Side-chain requirements of a nanobody against a response regulator receiver protein

A shallow protein surface offers few large hydrophobic groups to bury, so a binder must combine close packing with polar contacts that repay the cost of displacing water. The site examined here, on a putative response regulator receiver protein from Sphingomonadaceae, posed this problem through its mixture of small, aliphatic and charged residues on helices and adjoining loops.

Target: MAINKNESAVRRALLVEDDEGVRRSLQLLLHWRGYDVRSYAGAASALTSGDVESADLLIADFNLPDGTGLDVLRSLRNRGWRGRSILITGFHTPAIEADARAQGFDSVLEKPLRQQTLLAAL

Starting nanobody: EVQLVESGGGLVQPGGSLRLSCTASGMTFDRYTMGWYRQAPGNQRELAATISYKGKPTYADSVKGRFTISRDKNTVYLQMNSLKPEDTAVYYCHLFTLDSVTGSDNYWGQGTQVTVSS

In silico complex, binder last:
């Protein structure tokens, strides 16, 4: 059997982050790790895109201009999406951690985000 | 019933300007993100600009520096400057909120044609 490009194939990451600098930095890091990154500055644009169904990974900021990253995952799960999920937050509290875990986030990472910490959560 | 009334489209030469507006009625907008999406023939509908209920704008890379989104009560505006033929599309007003149990509420306008041609 020929080696399928899917073993080294680009997986799709949905990145929802309103800070342009953070968004571009994460987009570059994820691209370097082999992801096809589709990035959005808010929940509305992410959830109205055609990219949601094919995404393997969600990375969402907790604080978005039009909601929270928790709302984004809840909406995706309600649509039957079952990919991996990472919440990033500038303020890591027990309440945020509890809500994220209850909604099914696989990881909750605190900003400023260290490269090694993000890579370990992938 | 929510109604979205779009206006401001038309034919313009490259380098010209247009201002789109969309007035929504039948609801309270204090929790909605308003925006403009566009669709050229043969393409998927894509984001042009949004403005959140907190007043924060976002832009597609292709329109940054040329388009400005703003809102005033129940009306959202898109000022489009330095228009290029690539901006030719049907522009749709879009309202979005996360207050639905099933995910999100979306409302779409019927669209207004913008044509940039010499």
């Amino acid at each position: 059997m020929a080696i399928n490009k899917n073993e080294s194939a680009v997986r799709r990451a949905l990145l929802v982050e309103d800070d342009e600098g953070v968004r571009r930095s994460l987009q570059l890091l994820l691209h370097w790790r082999g992801y096809d990154v589709r990035s959005y500055a808010g929940a509305a644009s992410a959830l109205t895109s055609g990219d949601v169904e094919s995404a393997d990974l969600l990375i969402a900021d907790f604080n978005l201009p039009d909601g929270t990253g928790l709302d984004v995952l809840r909406s995706l799960r309600n649509r039957g999406w079952r990919g991996r999920s990472i919440l990033i937050t500038g303020f890591h509290t027990p309440a945020i951690e509890a809500d994220a875990r209850a909604q099914g986030f696989d990881s909750v990472l605190e900003k400023p985000l260290r490269q090694q910490t993000l890579l370990a959560a992938l | 019933e929510v109604q979205l009334v779009e206006s401001g489209g038309g034919l313009v030469q490259p380098g010209g300007s247009l201002r789109l507006s969309c007035t929504a009625s039948g609801m309270t907008f204090d929790r909605y993100t308003m925006g403009w999406y566009r669709q050229a023939p043969g393409n998927q509908r894509e984001l042009a600009a949004t403005i959140s209920y907190k007043g924060k704008p976002t832009y597609a890379d292709s329109v940054k520096g040329r388009f400005t989104i703003s809102r005033d009560k129940n009306t959202v505006y898109l000022q489009m400057n330095s228009l290029k033929p690539e901006d030719t599309a049907v522009y749709y007003c879009h309202l979005f909120t996360l207050d639905s149990v099933t995910g999100s509420d979306n409302y779409w306008g019927q669209g207004t044609q913008v044509t940039v041609s010499s």

Both the structures and the effects of mutations were inferred by computation, not measured. Residues are numbered sequentially along each chain, not by an antibody convention, and belong to the nanobody unless marked as the target's. Each step mutated the reference, the best design so far, and was compared with it.

Initially, CDR2 lay against the target's P65 and D66, while CDR3 packed on target A43, A44, L47, T48 and D71. The framework added a hydrogen bond from Y37 to target T48 and peripheral salt bridges.

1. T102S/N106H, both in CDR3, left predicted affinity essentially unchanged, and the reference stood. S102 grazed target N78, where threonine had made no steady contact, and H106 was as marginal against target T48 as asparagine had been. L98 gained a backbone hydrogen bond to target R74, but Y37 lost its bond to target T48.

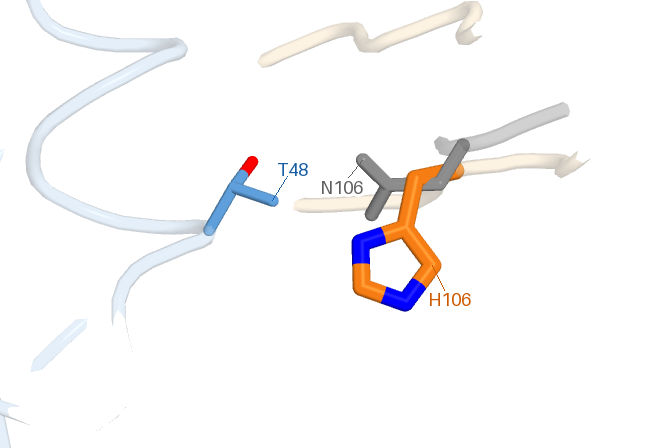
N106H beside target T48, with the old side chain gray, the new one orange and target residues blue, as in all close-ups. Only one of the repeated predictions is pictured each time, with dashes for its possible hydrogen bonds; the text counts only contacts that most of the models share.

2. With S52T/Y53I in CDR2, predicted affinity was much lower, and the pair was discarded. S52 had hydrogen-bonded to the backbone of target P65, and both residues had packed on target D66. The variant could not be placed reliably. Two β-branched side chains may have fitted this loop poorly, although their effects were not separated.

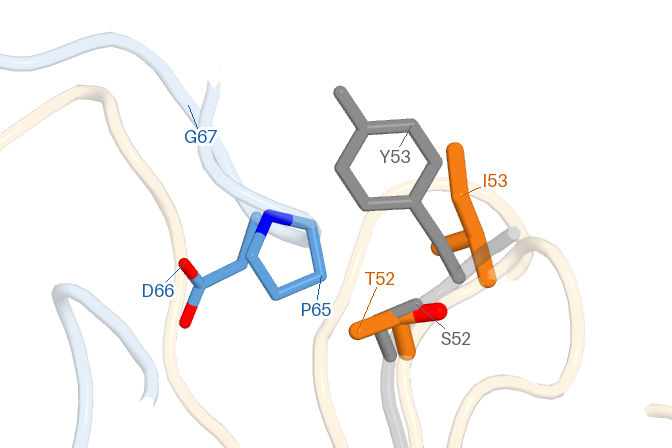
S52T/Y53I laid onto the earlier pose, with target P65, D66 and G67.

3. T102S alone gave higher predicted affinity and became the reference. Serine only brushed target N78, but S104 now hydrogen-bonded to target S75, and L98 gained packing on target A43 and a backbone bond to target R74. Removing a methyl group may have let CDR3 settle against the target. By comparison, N106H appeared to have cancelled this benefit in step 1.

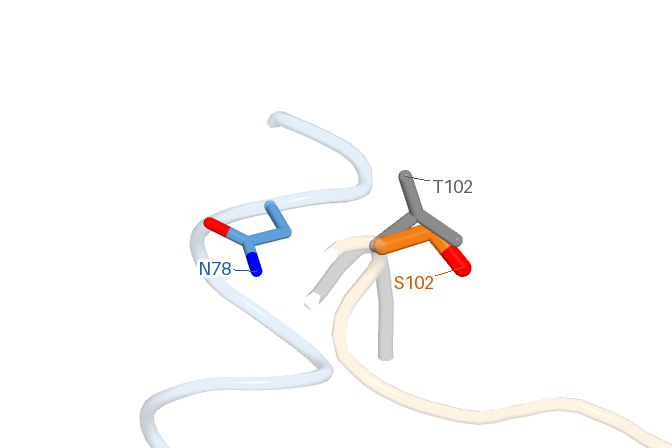
T102S beside target N78.

4. Predicted affinity was lower for T33V in CDR1, so threonine stayed. Valine kept the packing on target A44 and also reached target D66, but Y53 lost contact with that aspartate, F96 with target A43, and K56 with target D18. A methyl group in place of a hydroxyl perhaps suited the acidic surroundings less well.

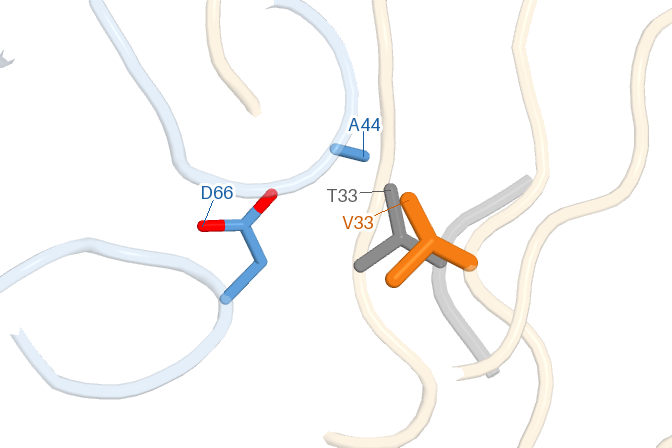
T33V with target A44 and D66.

5. L98F in CDR3 lowered predicted affinity and was not kept. Like leucine, the ring packed on target A43 and D71, and it added target L47. However, the backbone bond to target R74 disappeared, as did the contacts of F96 with target A43 and Y53 with target D66, suggesting that the ring fitted at its neighbours' expense.

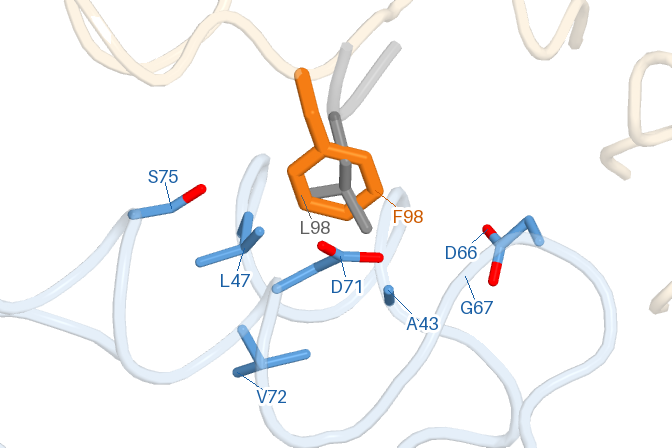
L98F with target residues including A43, L47 and D71.

6. For K54D in CDR2, predicted affinity was far lower, and lysine was retained. It had only skimmed target L64 and P65, yet the variant had no dependable binding mode. The charge reversal plausibly put a carboxylate near backbone carbonyls and target D66, where it would be repelled.

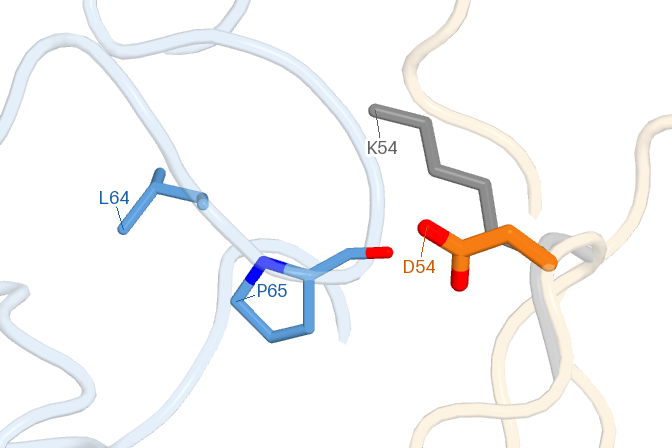
K54D laid onto the earlier pose, with target L64 and P65.

7. D30T/V101D raised predicted affinity, and both mutations were carried forward. Position 30 in CDR1 had no steady target contact before or after, and position 101 in CDR3 remained at the fringe of target N78. Elsewhere, N106 gained a hydrogen bond to target T48 and L98 lost its packing on target A43. The mutated residues' own contacts did not explain the gain.

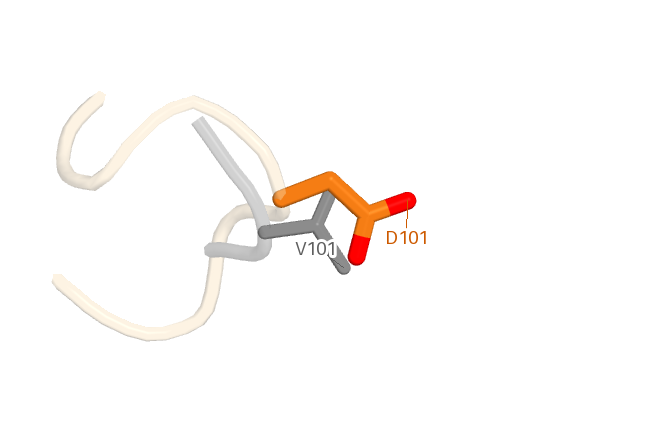
V101D, with no target residue close enough to be drawn.

8. F96W/L98Y in CDR3 brought much lower predicted affinity and was rejected. F96 had covered target A43, A44 and L47, while L98 had packed on target D71. No reliable complex emerged for the variant. Enlarging both residues may have overfilled the interface, but neither could be blamed individually.

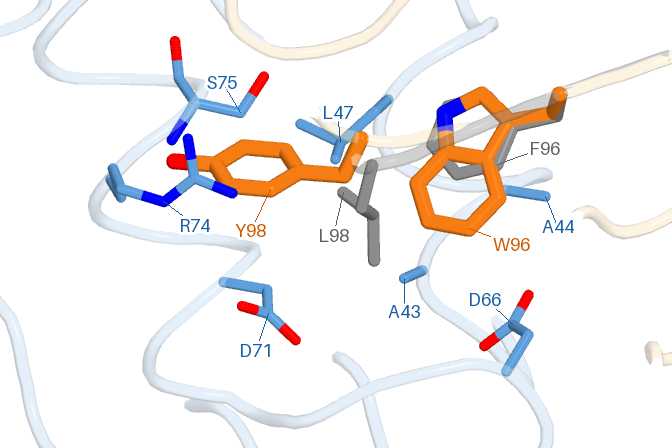
F96W/L98Y laid onto the earlier pose, with target residues including A43, A44, L47 and D71.

9. Predicted affinity was higher with H94Q, at the base of CDR3, and this variant became the reference. Histidine had merely packed on target T48, whereas glutamine hydrogen-bonded to it. A flexible amide, able to donate and accept, was probably a better partner for the threonine than the rigid ring.

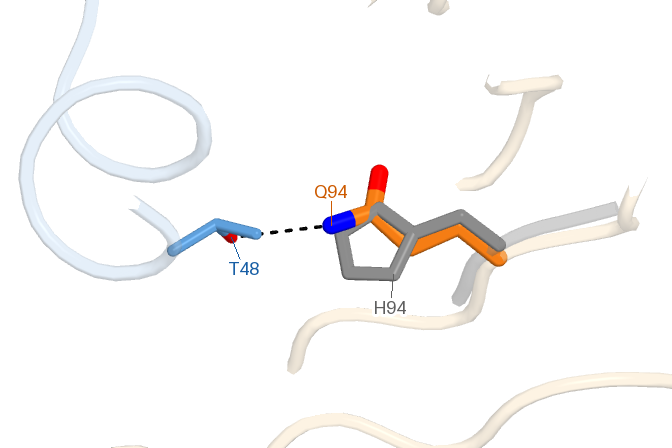
H94Q beside target T48.

10. S52Y/K54M in CDR2 sharply lowered predicted affinity and was dropped. Tyrosine packed on target P65 and D66 but lacked serine's bond to the target P65 backbone. K54, which in this reference hydrogen-bonded to the backbone of target L64 and G67, gave way to a methionine with no steady contact. Either loss could have mattered, and together they suggested that this target loop needed hydrogen-bond donors.

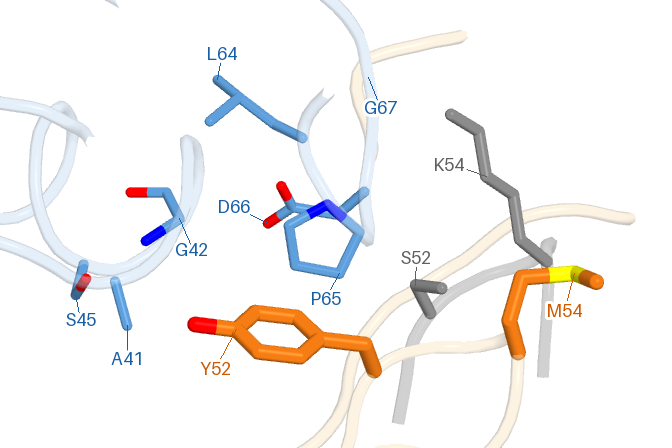
S52Y/K54M with target residues including L64, P65, D66 and G67.

11. After G103K in CDR3, predicted affinity was much lower, so glycine remained. It had lain lightly against target R74, S75 and N78, whereas lysine made no steady contact. D105 gained a salt bridge to target R79, but R31 lost one to target D71, and S102 lost its backbone bond to target N78. Lysine may have disturbed the loop's shape or been repelled by the target's arginines.

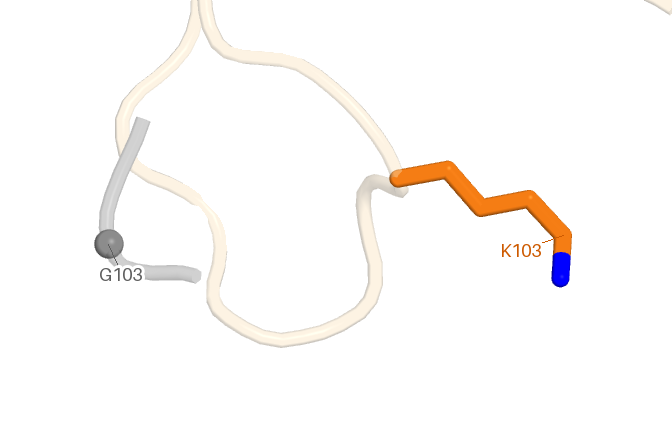
G103K with the old binder laid onto the new pose and no target residue close enough to be drawn.

12. L98A/S104G in CDR3 gave far lower predicted affinity and was set aside. Alanine still packed on target D71 and made a backbone bond to target R74, which leucine lacked in this reference. Glycine lost serine's hydrogen bonds to target S75 and R79. That loss was a plausible cause, although the smaller residue at 98 may also have contributed.

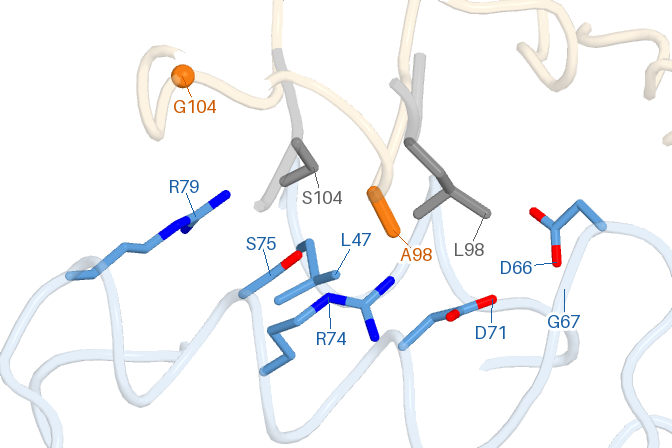
L98A/S104G with target residues including D71, R74, S75 and R79.

13. Predicted affinity fell steeply with L98Q, and the reference was unchanged. Leucine had packed on target D71, but the glutamine variant could not be positioned with confidence. Despite the nearby charge, this position apparently called for a nonpolar side chain, perhaps because an amide would lose water without finding partners.

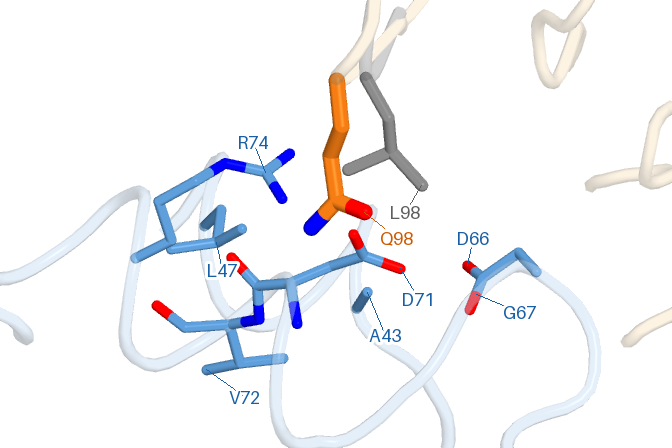
L98Q laid onto the earlier pose, with target residues including A43, L47 and D71.

14. L98F, applied to the current reference, lowered predicted affinity and was again rejected. The ring added target A43 and L47 to leucine's contact with target D71, while F96 lost target A43. The same exchange had occurred in step 5, consistent with two rings competing for one small surface.

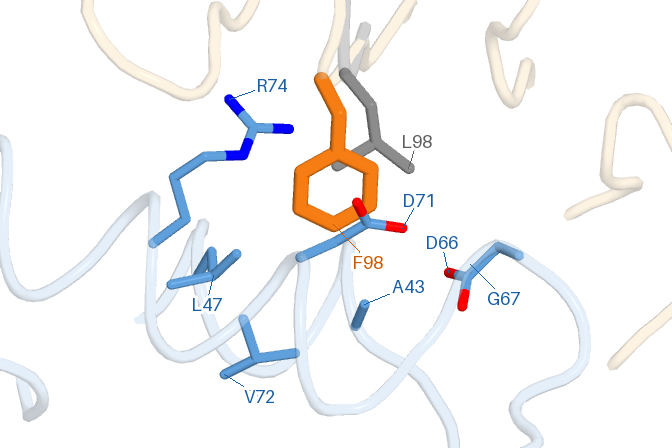
L98F with target residues including A43, L47, D71 and R74.

15. N106T in CDR3 made no appreciable difference to predicted affinity, and asparagine stayed. Its hydrogen bond to target T48 was replaced by a glancing contact. That bond therefore seemed dispensable, possibly because Q94 already engaged the same residue.

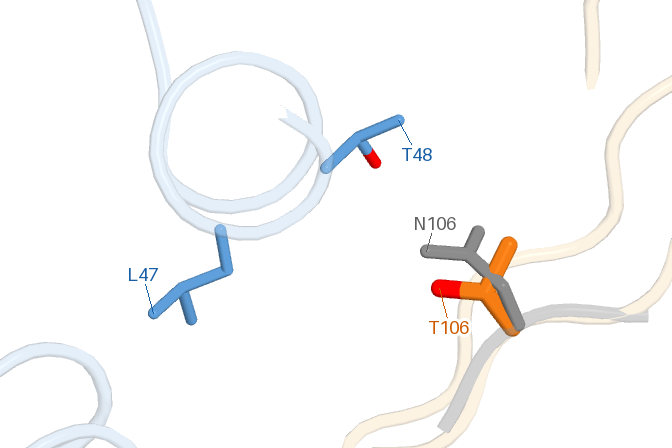
N106T with target L47 and T48.

16. Predicted affinity held level with D101V, a reversion in CDR3 that was not adopted. Both side chains made only slight contact with target N78. This indifference hinted that D30T had supplied the gain in step 7, although it was never tested alone and the background had since changed.

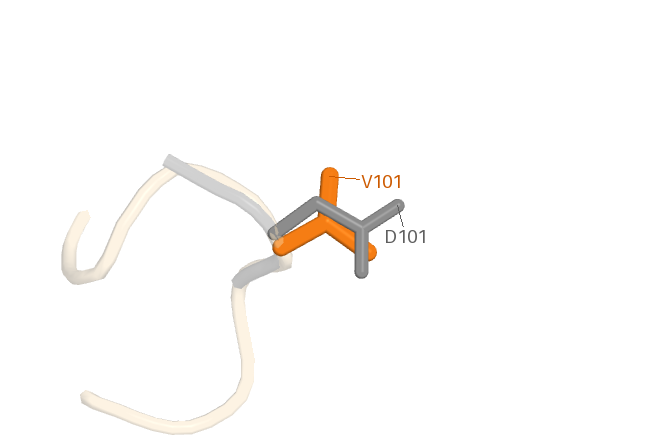
D101V, with no target residue close enough to be drawn.

17. With L98I, predicted affinity was lower, and leucine was kept. Isoleucine preserved the packing on target D71 and added a backbone bond to target R74, so the contacts did not account for the decline. As the two residues are isomers, shape apparently mattered here as well as hydrophobicity.

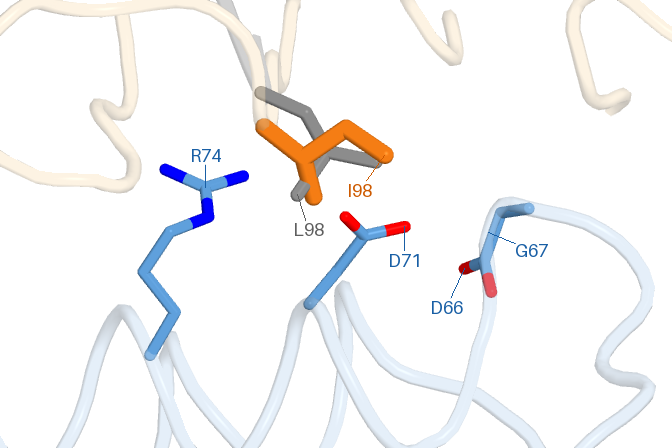
L98I with target D66, G67, D71 and R74.

The best design was the reference established in step 9, carrying D30T/H94Q/V101D/T102S. Its interface was modelled with confidence, and its predicted affinity was much higher than that of the starting nanobody.

Final nanobody: EVQLVESGGGLVQPGGSLRLSCTASGMTFTRYTMGWYRQAPGNQRELAATISYKGKPTYADSVKGRFTISRDKNTVYLQMNSLKPEDTAVYYCQLFTLDSDSGSDNYWGQGTQVTVSS

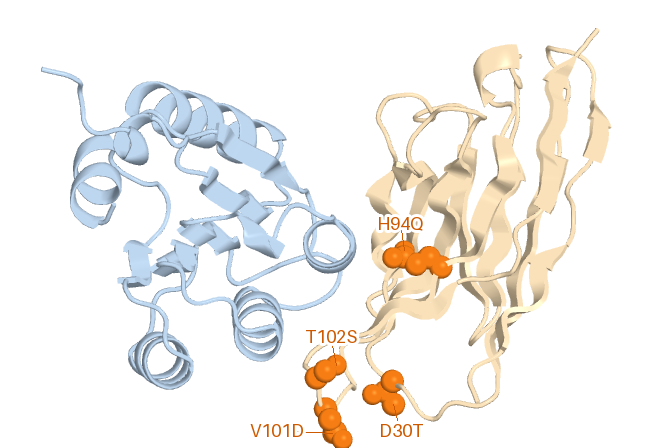
The final complex, with the target pale blue, the binder pale orange and side chains that differ from the start as orange spheres.

Overall, the predictions favored a compact hydrophobic centre surrounded by hydrogen bonds. F96 covered target A43, A44 and L47, with threonine preferred to valine at the adjacent position 33, and leucine at 98 packed on target D71, which also paired with R31. Target T48 was best served by an amide at 94, with Y37 and W108 packed alongside. The target loop from L64 to G67 suited a small hydroxyl donor at 52 and lysine at 54, flanked by Y53 and K56. Against the target helix bearing S75, N78 and R79, the favored segment was small and polar: S102, G103 and S104.

The predictions disfavored aromatic, polar or β-branched replacements at 98, an acid at 54, lysine at 103, and paired mutations that removed the hydrogen-bonding side chains at 52 and 54 or at 104. Positions 101 and 106 tolerated some variation, whereas additional contacts at 33 or 98 did not translate into higher predicted affinity.